# Strand pairing and helix packing on a cupin barrel

A tyrosine on one strand of the target, a Cupin 2 conserved barrel domain protein, stood out in this site: the starting minibinder both packed against it and hydrogen-bonded to it. All structures here came from modelling, and every effect on binding was computed from them rather than measured.

Target sequence: MHPGKQAVELCYSLAHAIVPVGETSLVHSLRTSEVYYILSGQAQMHIDDFAEFVVAGDAIYIPPNAKQFITNCGDEPLVFICIVDPAWRQEDETIFPR

Starting binder, 83 residues: QGYRMLLYRINKNGKAKLLLAIYKDKNGKLIIENFKYKEDEFIYDILDEYKDPIKQLLKFKKKLDKKGAKAPIAKDFIEILKQ

Predicted structure:
Amino acid sequence: MHPGKQAVELCYSLAHAIVPVGETSLVHSLRTSEVYYILSGQAQMHIDDFAEFVVAGDAIYIPPNAKQFITNCGDEPLVFICIVDPAWRQEDETIFPR
Amino acid sequence: QGYRMLLYRINKNGKAKLLLAIYKDKNGKLIIENFKYKEDEFIYDILDEYKDPIKQLLKFKKKLDKKGAKAPIAKDFIEILKQ
């Protein structure tokens, strides 16, 4: 394996996120696309003007540059994973006031 | 370094903290570097329980990226894959 070329092609990031009952995640966008996969809980996902209720087992595709946040509307912690490929970088992220 | 996967924990303020890095060494052996927890039963459960779903989620993301999907999709992952 040529390390330089293969390392770039294999690198992705996975985030494990927990949103407490009644709370909302940070409002932000990424220059790359992103996928959420809901592990447990119930929430309303917001992507620009799109909003949809999500439950465990749902996957959410978020297009590049879309403003995103998720609100825990259930009575248990919201637990999900986020996948970014190529790997997440801070310079790709824009944070918005609520 | 050729990372295969980076695992982060996102706190309530939206800050990402690196928990784990997974990469292959020069012999192709999978190496796991734990940056936060000595007792990482949760992290090992993620690696065992979600290994195949993570690959399928990556494939799902790449498929939609290639299609130029502009609209978000929030549906049962298994049902999306059946299409």
């Amino acid at each position: 394996m040529h390390p330089g070329k293969q390392a770039v092609e294999l690198c992705y990031s996975l985030a494990h996120a927990i949103v407490p009952v009644g709370e909302t995640s940070l409002v932000h966008s990424l220059r790359t696309s992103e996928v959420y996969y809901i592990l447990s809980g119930q929430a309303q996902m917001h992507i620009d003007d799109f909003a949809e209720f999500v439950v465990a087992g749902d996957a959410i595709y978020i297009p590049p540059n879309a403003k995103q946040f998720i609100t825990n509307c259930g009575d248990e912690p919201l637990v999900f994973i986020c996948i970014v490929d190529p790997a997440w970088r801070q310079e790709d992220e824009t944070i918005f006031p609520r | 370094q050729g990372y295969r996967m980076l695992l982060y924990r996102i706190n309530k303020n939206g800050k990402a903290k690196l928990l784990l890095a997974i990469y292959k060494d020069k012999n192709g052996k999978l190496i796991i570097e734990n940056f936060k927890y000595k007792e990482d039963e949760f992290i090992y459960d993620i690696l065992d329980e979600y290994k195949d779903p993570i690959k399928q989620l990556l494939k799902f993301k790449k498929k939609l990226d290639k299609k130029g999907a502009k609209a978000p999709i929030a549906k049962d992952f298994i049902e999306i894959l059946k299409q």

The binder's first strand paired with the target strand spanning Y12 to H16, while its first helix lay across target V35, Y37, I83 and that tyrosine, Y61. Each candidate made two changes to the template, meaning the best design so far. Below, target residues are labelled as such, and all others belong to the binder.

## The first helix and the paired strand

The first candidate carried I54L/D76K. Helix residue I54 had grazed target Y12, L14 and I83, and the backbone of loop residue D76 had bonded to target D58. Computed binding went down. No reliable pose emerged to show which change was responsible.

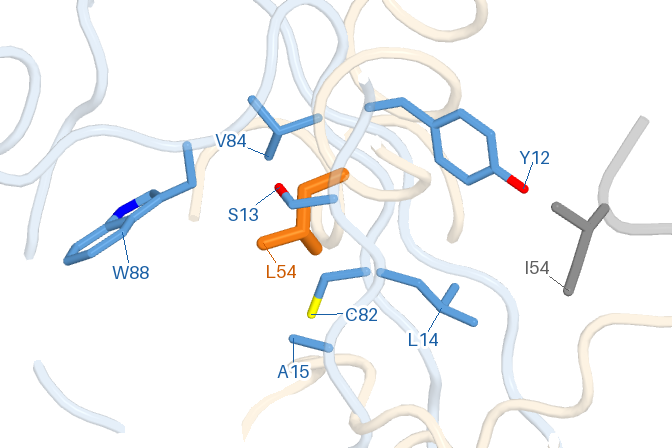
I54L overlaid on the template pose near target Y12 and L14, with the old side chain gray, the new one orange and target residues blue. Each close-up shows one of several predicted models, with close polar atoms joined by dashes; the text follows the consensus of the predictions, so the two can differ.

R4L/L58K replaced a strand arginine that brushed target L10, C11 and Y12 and a helix leucine that rested on target Y12. The pair was computed to be unfavorable, and its placement was uncertain. A charge in a greasy position may have been costly.

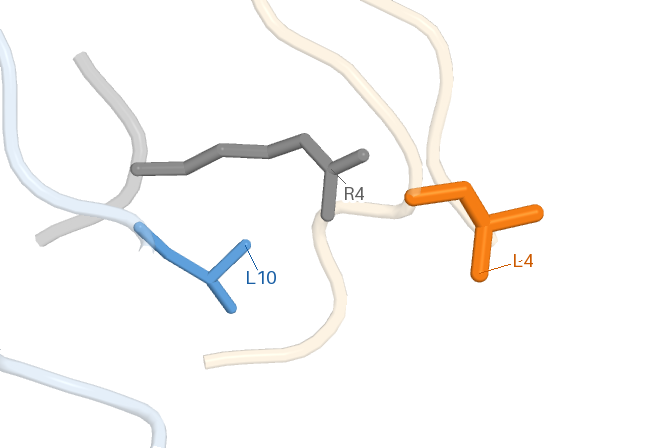
R4L on the template pose, beside target L10.

L58F/D65S enlarged that same leucine and shortened helix residue D65, which had hydrogen-bonded to target S33 and Y61. This candidate underperformed in silico. Without a dependable pose, crowding could not be distinguished from lost hydrogen bonds.

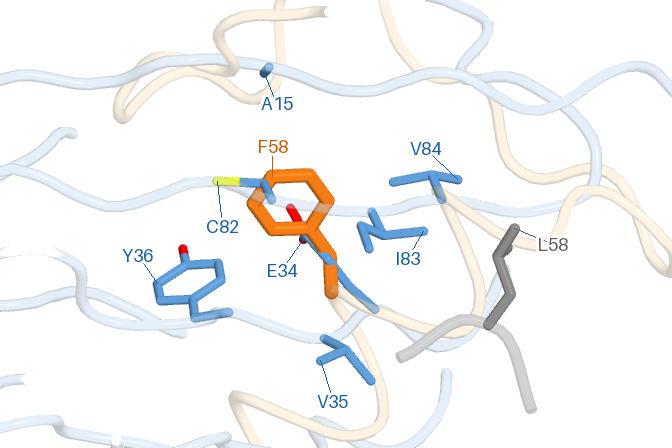
L58F on the template pose, with target V35, I83 and V84.

In L6N/L7M, both changes fell on the first strand, where L6 had paired with the backbone of target Y12 and L14, and L7 had touched target L14 and A15. They were predicted to weaken binding. The model settled on no clear arrangement, leaving the cause open.

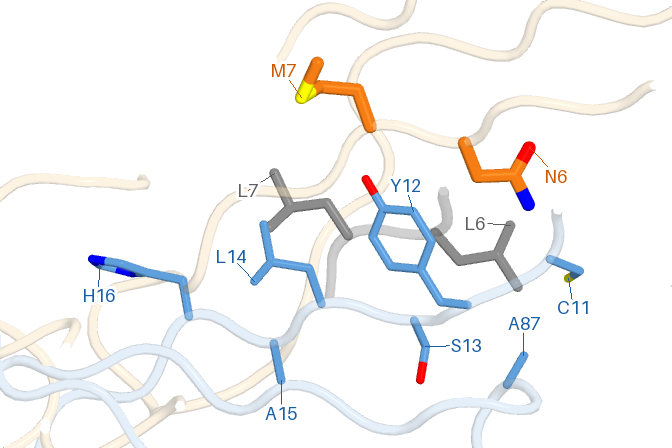
L6N/L7M on the template pose, along target Y12 to H16.

## The strand edges and neighboring helices

L20R/P72L altered a second-strand leucine with no stable target contact and a fourth-strand proline lying against target I47 and F50. It was predicted to boost binding greatly and became the template. R20 packed against target W88 and formed a salt bridge with target E93, while L72 paired with the backbone of target Y61, plausibly because leucine has the amide hydrogen that proline lacks.

The pose also shifted. R4, L6 and Y8 now paired with target I18, H16 and L14, respectively, and K24 formed a salt bridge with target E23, although the first helix lost contact with target H16 and L39. Neither change could be credited alone.

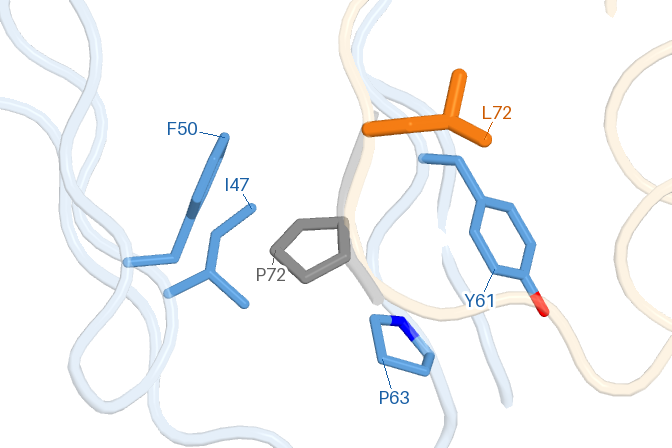
P72L among target I47, F50, Y61 and P63.

L6G/F77N removed the side chain from L6, the backbone partner of target H16, and replaced a second-helix ring that had covered target Y37 and A59. The changes were predicted to diminish binding. G6 kept its backbone bond, but N77 only skimmed target G57. Lost aromatic packing was a likely cause, though glycine may also have loosened the strand.

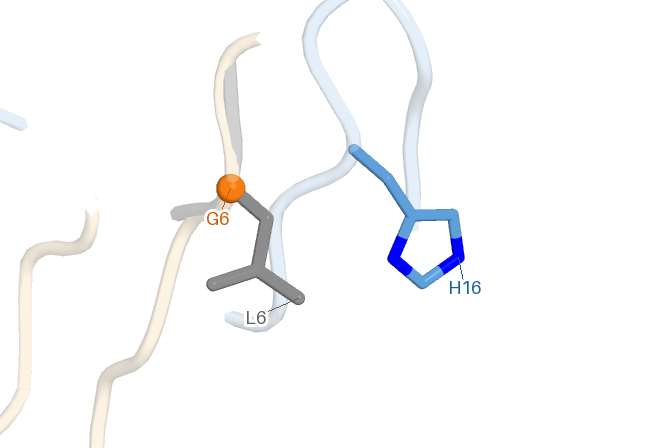
L6G opposite target H16.

R4W/I54F put aromatics where R4 had paired with target I18 and I54 had touched target Y12 and I83. Computed binding was essentially unchanged, so the template stayed. W4 added packing on target P20 and E23, and F54 moved to target L14 and I81. Y3 lost its hold on target V19 and P20, perhaps cancelling the gains.

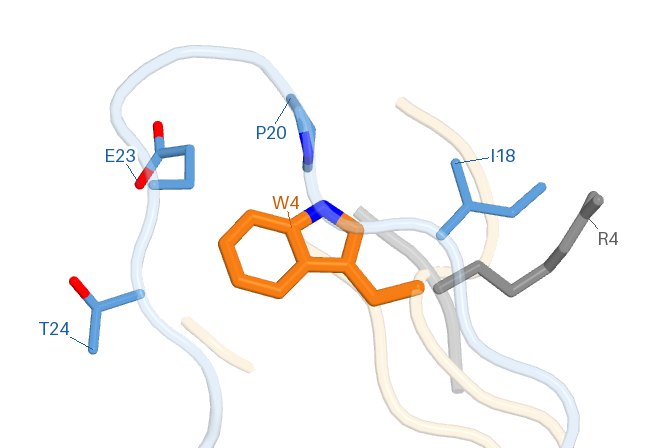
R4W near target I18, P20 and E23.

L6N/L57V changed the strand partner of target H16 and a helix leucine seated on target Y37 and I83. It performed about as well as the template in silico and was not kept. N6 preserved the backbone bond and V57 met target V35 and I83, suggesting some latitude at both positions.

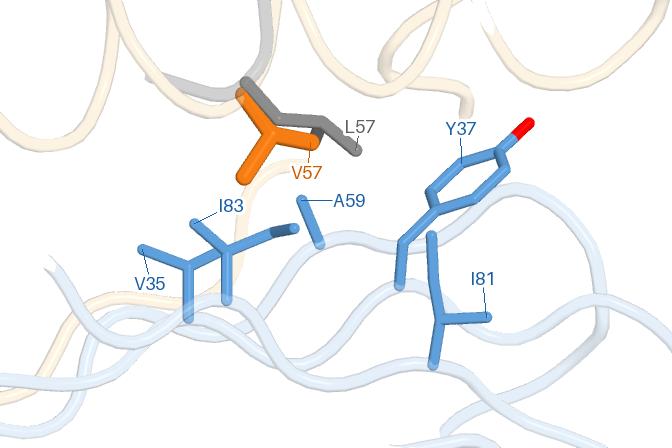
L57V facing target V35, Y37 and I83.

R4I/Y8H exchanged the residues whose backbones paired with target I18 and L14. Computed binding fell. Both pairings survived, but F60 left target A59, I73 left target D58, and D76 sat near that same target acid. Charge repulsion may have contributed, since the changed residues' own contacts offered no explanation.

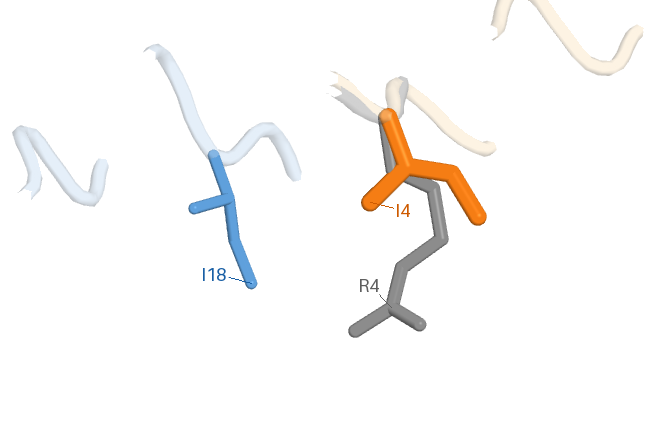
R4I beside target I18.

## The helix end and the binder's N-terminal region

F60I/D65I replaced a helix ring spanning target V35, A59 and Y61, together with the aspartate bonded to target S33 and Y61. The combination was computed to be strongly unfavorable. I60 made no lasting contact, and I65 traded hydrogen bonds for packing on the same partners. Isoleucine probably could not reach the surface that F60 had covered.

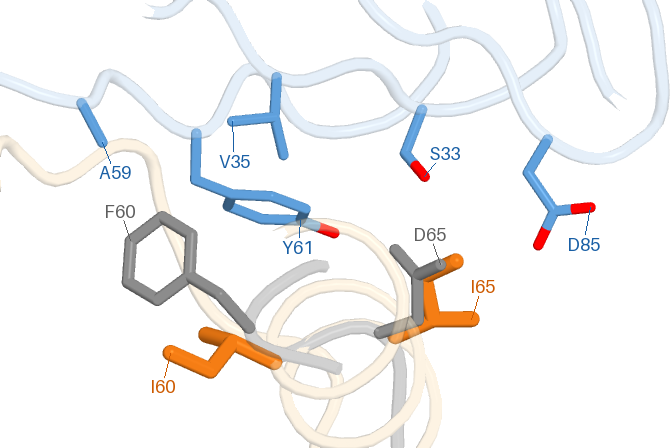
F60I/D65I with target S33, V35, A59 and Y61.

Next came Y3R/K61M. Loop residue Y3 had nestled against target V19, P20 and S25 and bonded to the backbone of target L26, while helix residue K61 had bonded to target S33 and the backbone of target D85. Computed binding dropped sharply, with no trustworthy pose. Methionine cannot donate lysine's hydrogen bonds and arginine may fit the tyrosine's niche poorly, so either could have mattered.

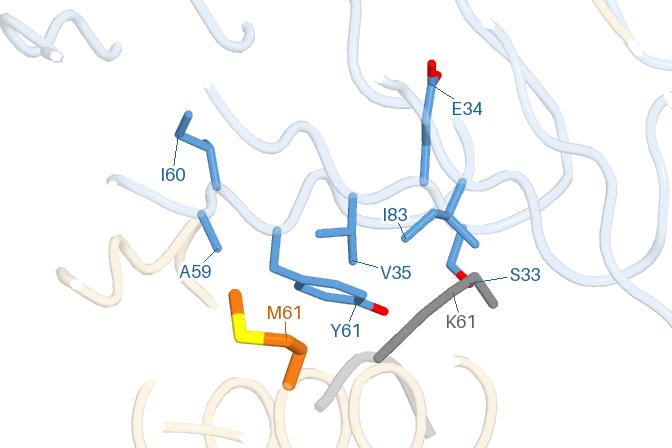
K61M near target S33, V35 and Y61.

Q1Y/R20M changed the terminal glutamine touching target I18 and the arginine engaging target W88 and E93. It underperformed the template in silico by a wide margin. Y1 found no steady partner, and M20 still lay on target W88 but lacked the salt bridge, suggesting that packing alone might not suffice there.

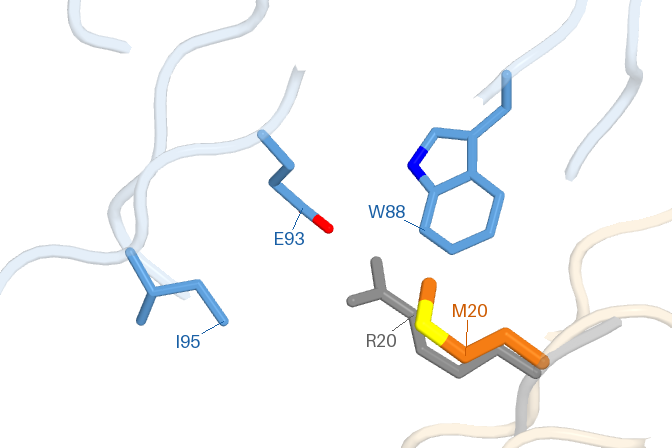
R20M with target W88, E93 and I95.

## The ends of the first strand

Y8I/K12Y replaced the backbone partner of target L14 and a loop lysine resting on target L10. The pair was predicted to weaken binding severely. No convincing complex was modelled, so contacts could not explain the loss.

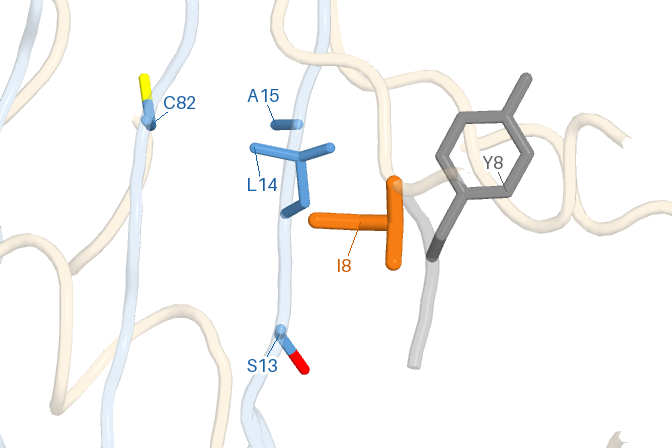
Y8I on the template pose, near target S13, L14 and A15.

R9K/N11D involved strand residues with only glancing contacts, R9 with target C11, Y12 and S13, and N11 with target L10 and C11. Computed binding went up, and this candidate became the template. K9 packed against target C11 and A87, while D11 remained peripheral. On the helix, F42 and I46 regained target H16 and I43 reached target L14, so the benefit may have come from better overall seating.

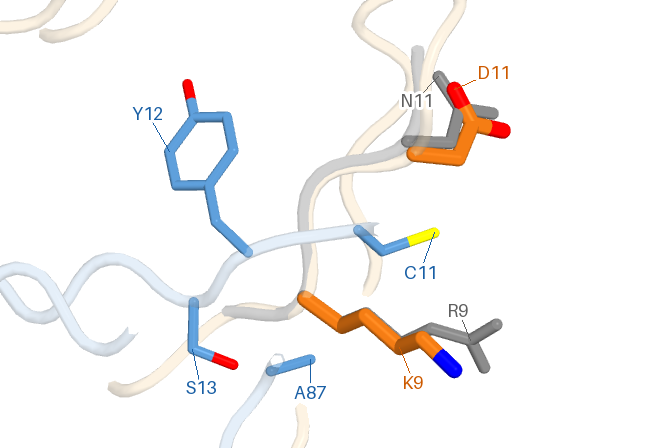
R9K/N11D beside target C11, Y12, S13 and A87.

Y3I/R4E changed the tyrosine held against target V19, P20, S25 and L26, and the arginine paired with target I18. It was predicted to diminish binding markedly. E4 stayed paired and I3 touched target V19, P20 and E23, but the bond to target L26 was gone. That loss, or a new acid near target E23, could have been responsible.

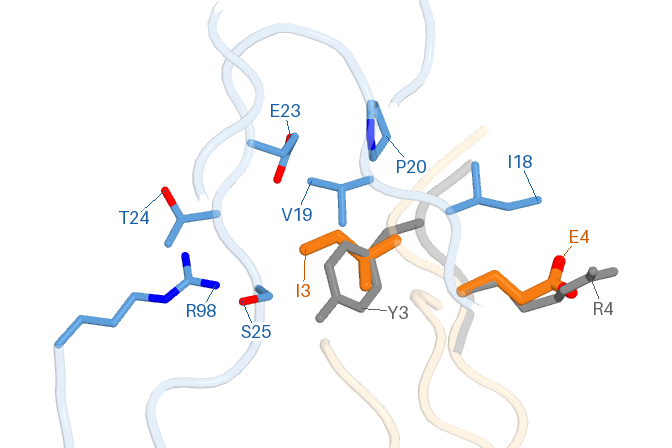
Y3I/R4E with target I18, V19, P20, E23 and S25.

## The helix face and its flanking contacts

L58R/L64P replaced helix leucines, L58 on target Y12, I83 and D85, and L64 on target Y61. The changes were computed to be highly unfavorable. R58 gained a salt bridge with target D85 and P64 still touched target Y61, so their contacts explained little. Proline may have strained the helix, and partly burying arginine may have added a cost.

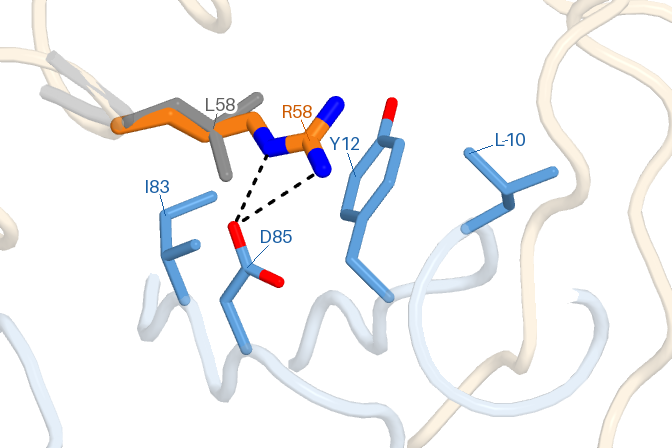
L58R among target Y12, I83 and D85.

I54Y/A74F enlarged the isoleucine seated on target Y12, L14 and I83 and a fourth-strand alanine paired with target A59. Computed binding declined. F74 stayed paired and added packing, but Y54 retained only target L14, and F60 lost target V35 and Y61. The extra bulk possibly unseated the helix.

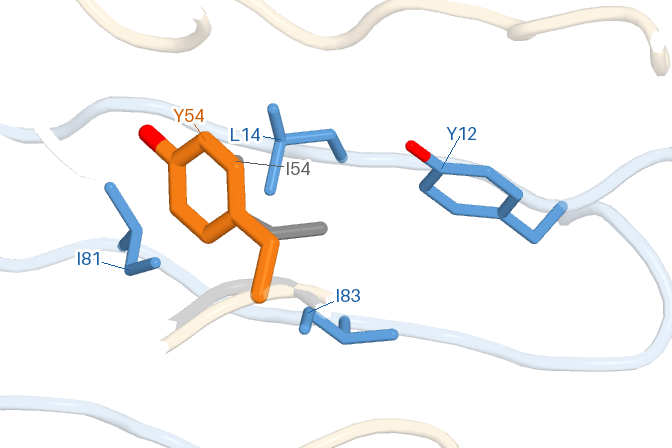
I54Y near target Y12, L14, I81 and I83.

M5H/D65F replaced a strand methionine lying on target A17 and F80 and the aspartate bonded to target S33 and Y61. The result was computed to be roughly neutral, and the template was retained. H5 kept target A17, F65 met target P64, and K61 gained a salt bridge with target D85. The hydrogen bonds of D65 therefore looked replaceable, at least in this combination.

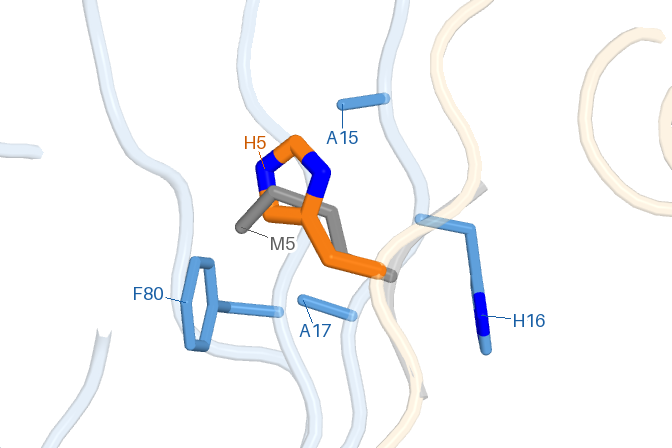
M5H beside target A17 and F80.

Y3I/D76M changed the tyrosine bonded to target L26 and the loop aspartate whose backbone met target D58. Computed binding fell steeply, and the pose was unresolved. Losing Y3 was the likelier cause, given the other candidates that lacked it, although it was never changed alone.

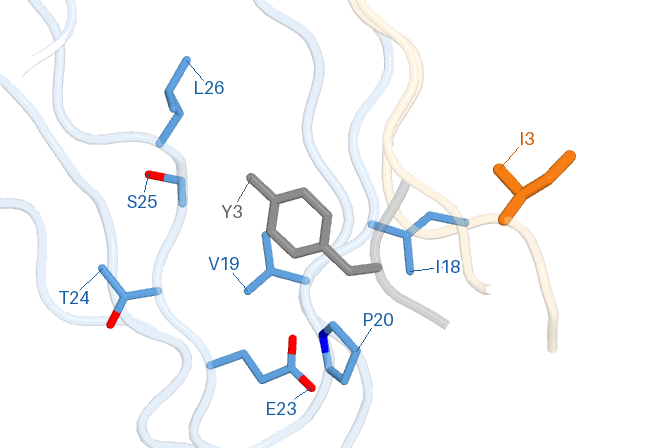
Y3I on the template pose, near target V19, P20, S25 and L26.

## The whole interface

The best design carried R9K/N11D/L20R/P72L. It far outperformed the starting binder in silico, and its interface was modelled with confidence.

Final sequence: QGYRMLLYKIDKNGKAKLLRAIYKDKNGKLIIENFKYKEDEFIYDILDEYKDPIKQLLKFKKKLDKKGAKALIAKDFIEILKQ

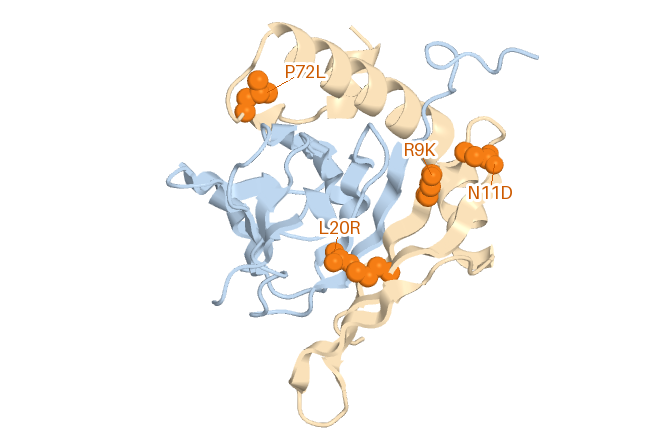
The final complex, with the target pale blue, the binder pale orange and side chains that differ from the start as orange spheres.

The predictions favored a binder that paired with two target strands: positions 4, 6, 8 and 10 along target I18 to Y12, and positions 72 and 74 along target Y61 and A59, with a residue other than proline at 72. Between them, the preferred design laid aliphatic side chains at 54, 57 and 58 around target I83, and aromatic rings at 60 and 77 on target V35, Y61, Y37 and A59. Its polar anchors were a tyrosine at 3 for target L26, an arginine at 20 for target W88 and E93, and a lysine at 61 for target S33 and D85. Lysine at 9 with aspartate at 11 was also favored.

Positions 4, 5, 6, 54, 57 and 65 each accepted a substitution with little predicted effect. Because changes came in pairs, individual assignments remained inferences, but the predictions argued against removing the aromatics at 3, 8, 60 or 77, neutralizing 20 or 61, placing a positive charge at 58, or putting proline in the helix.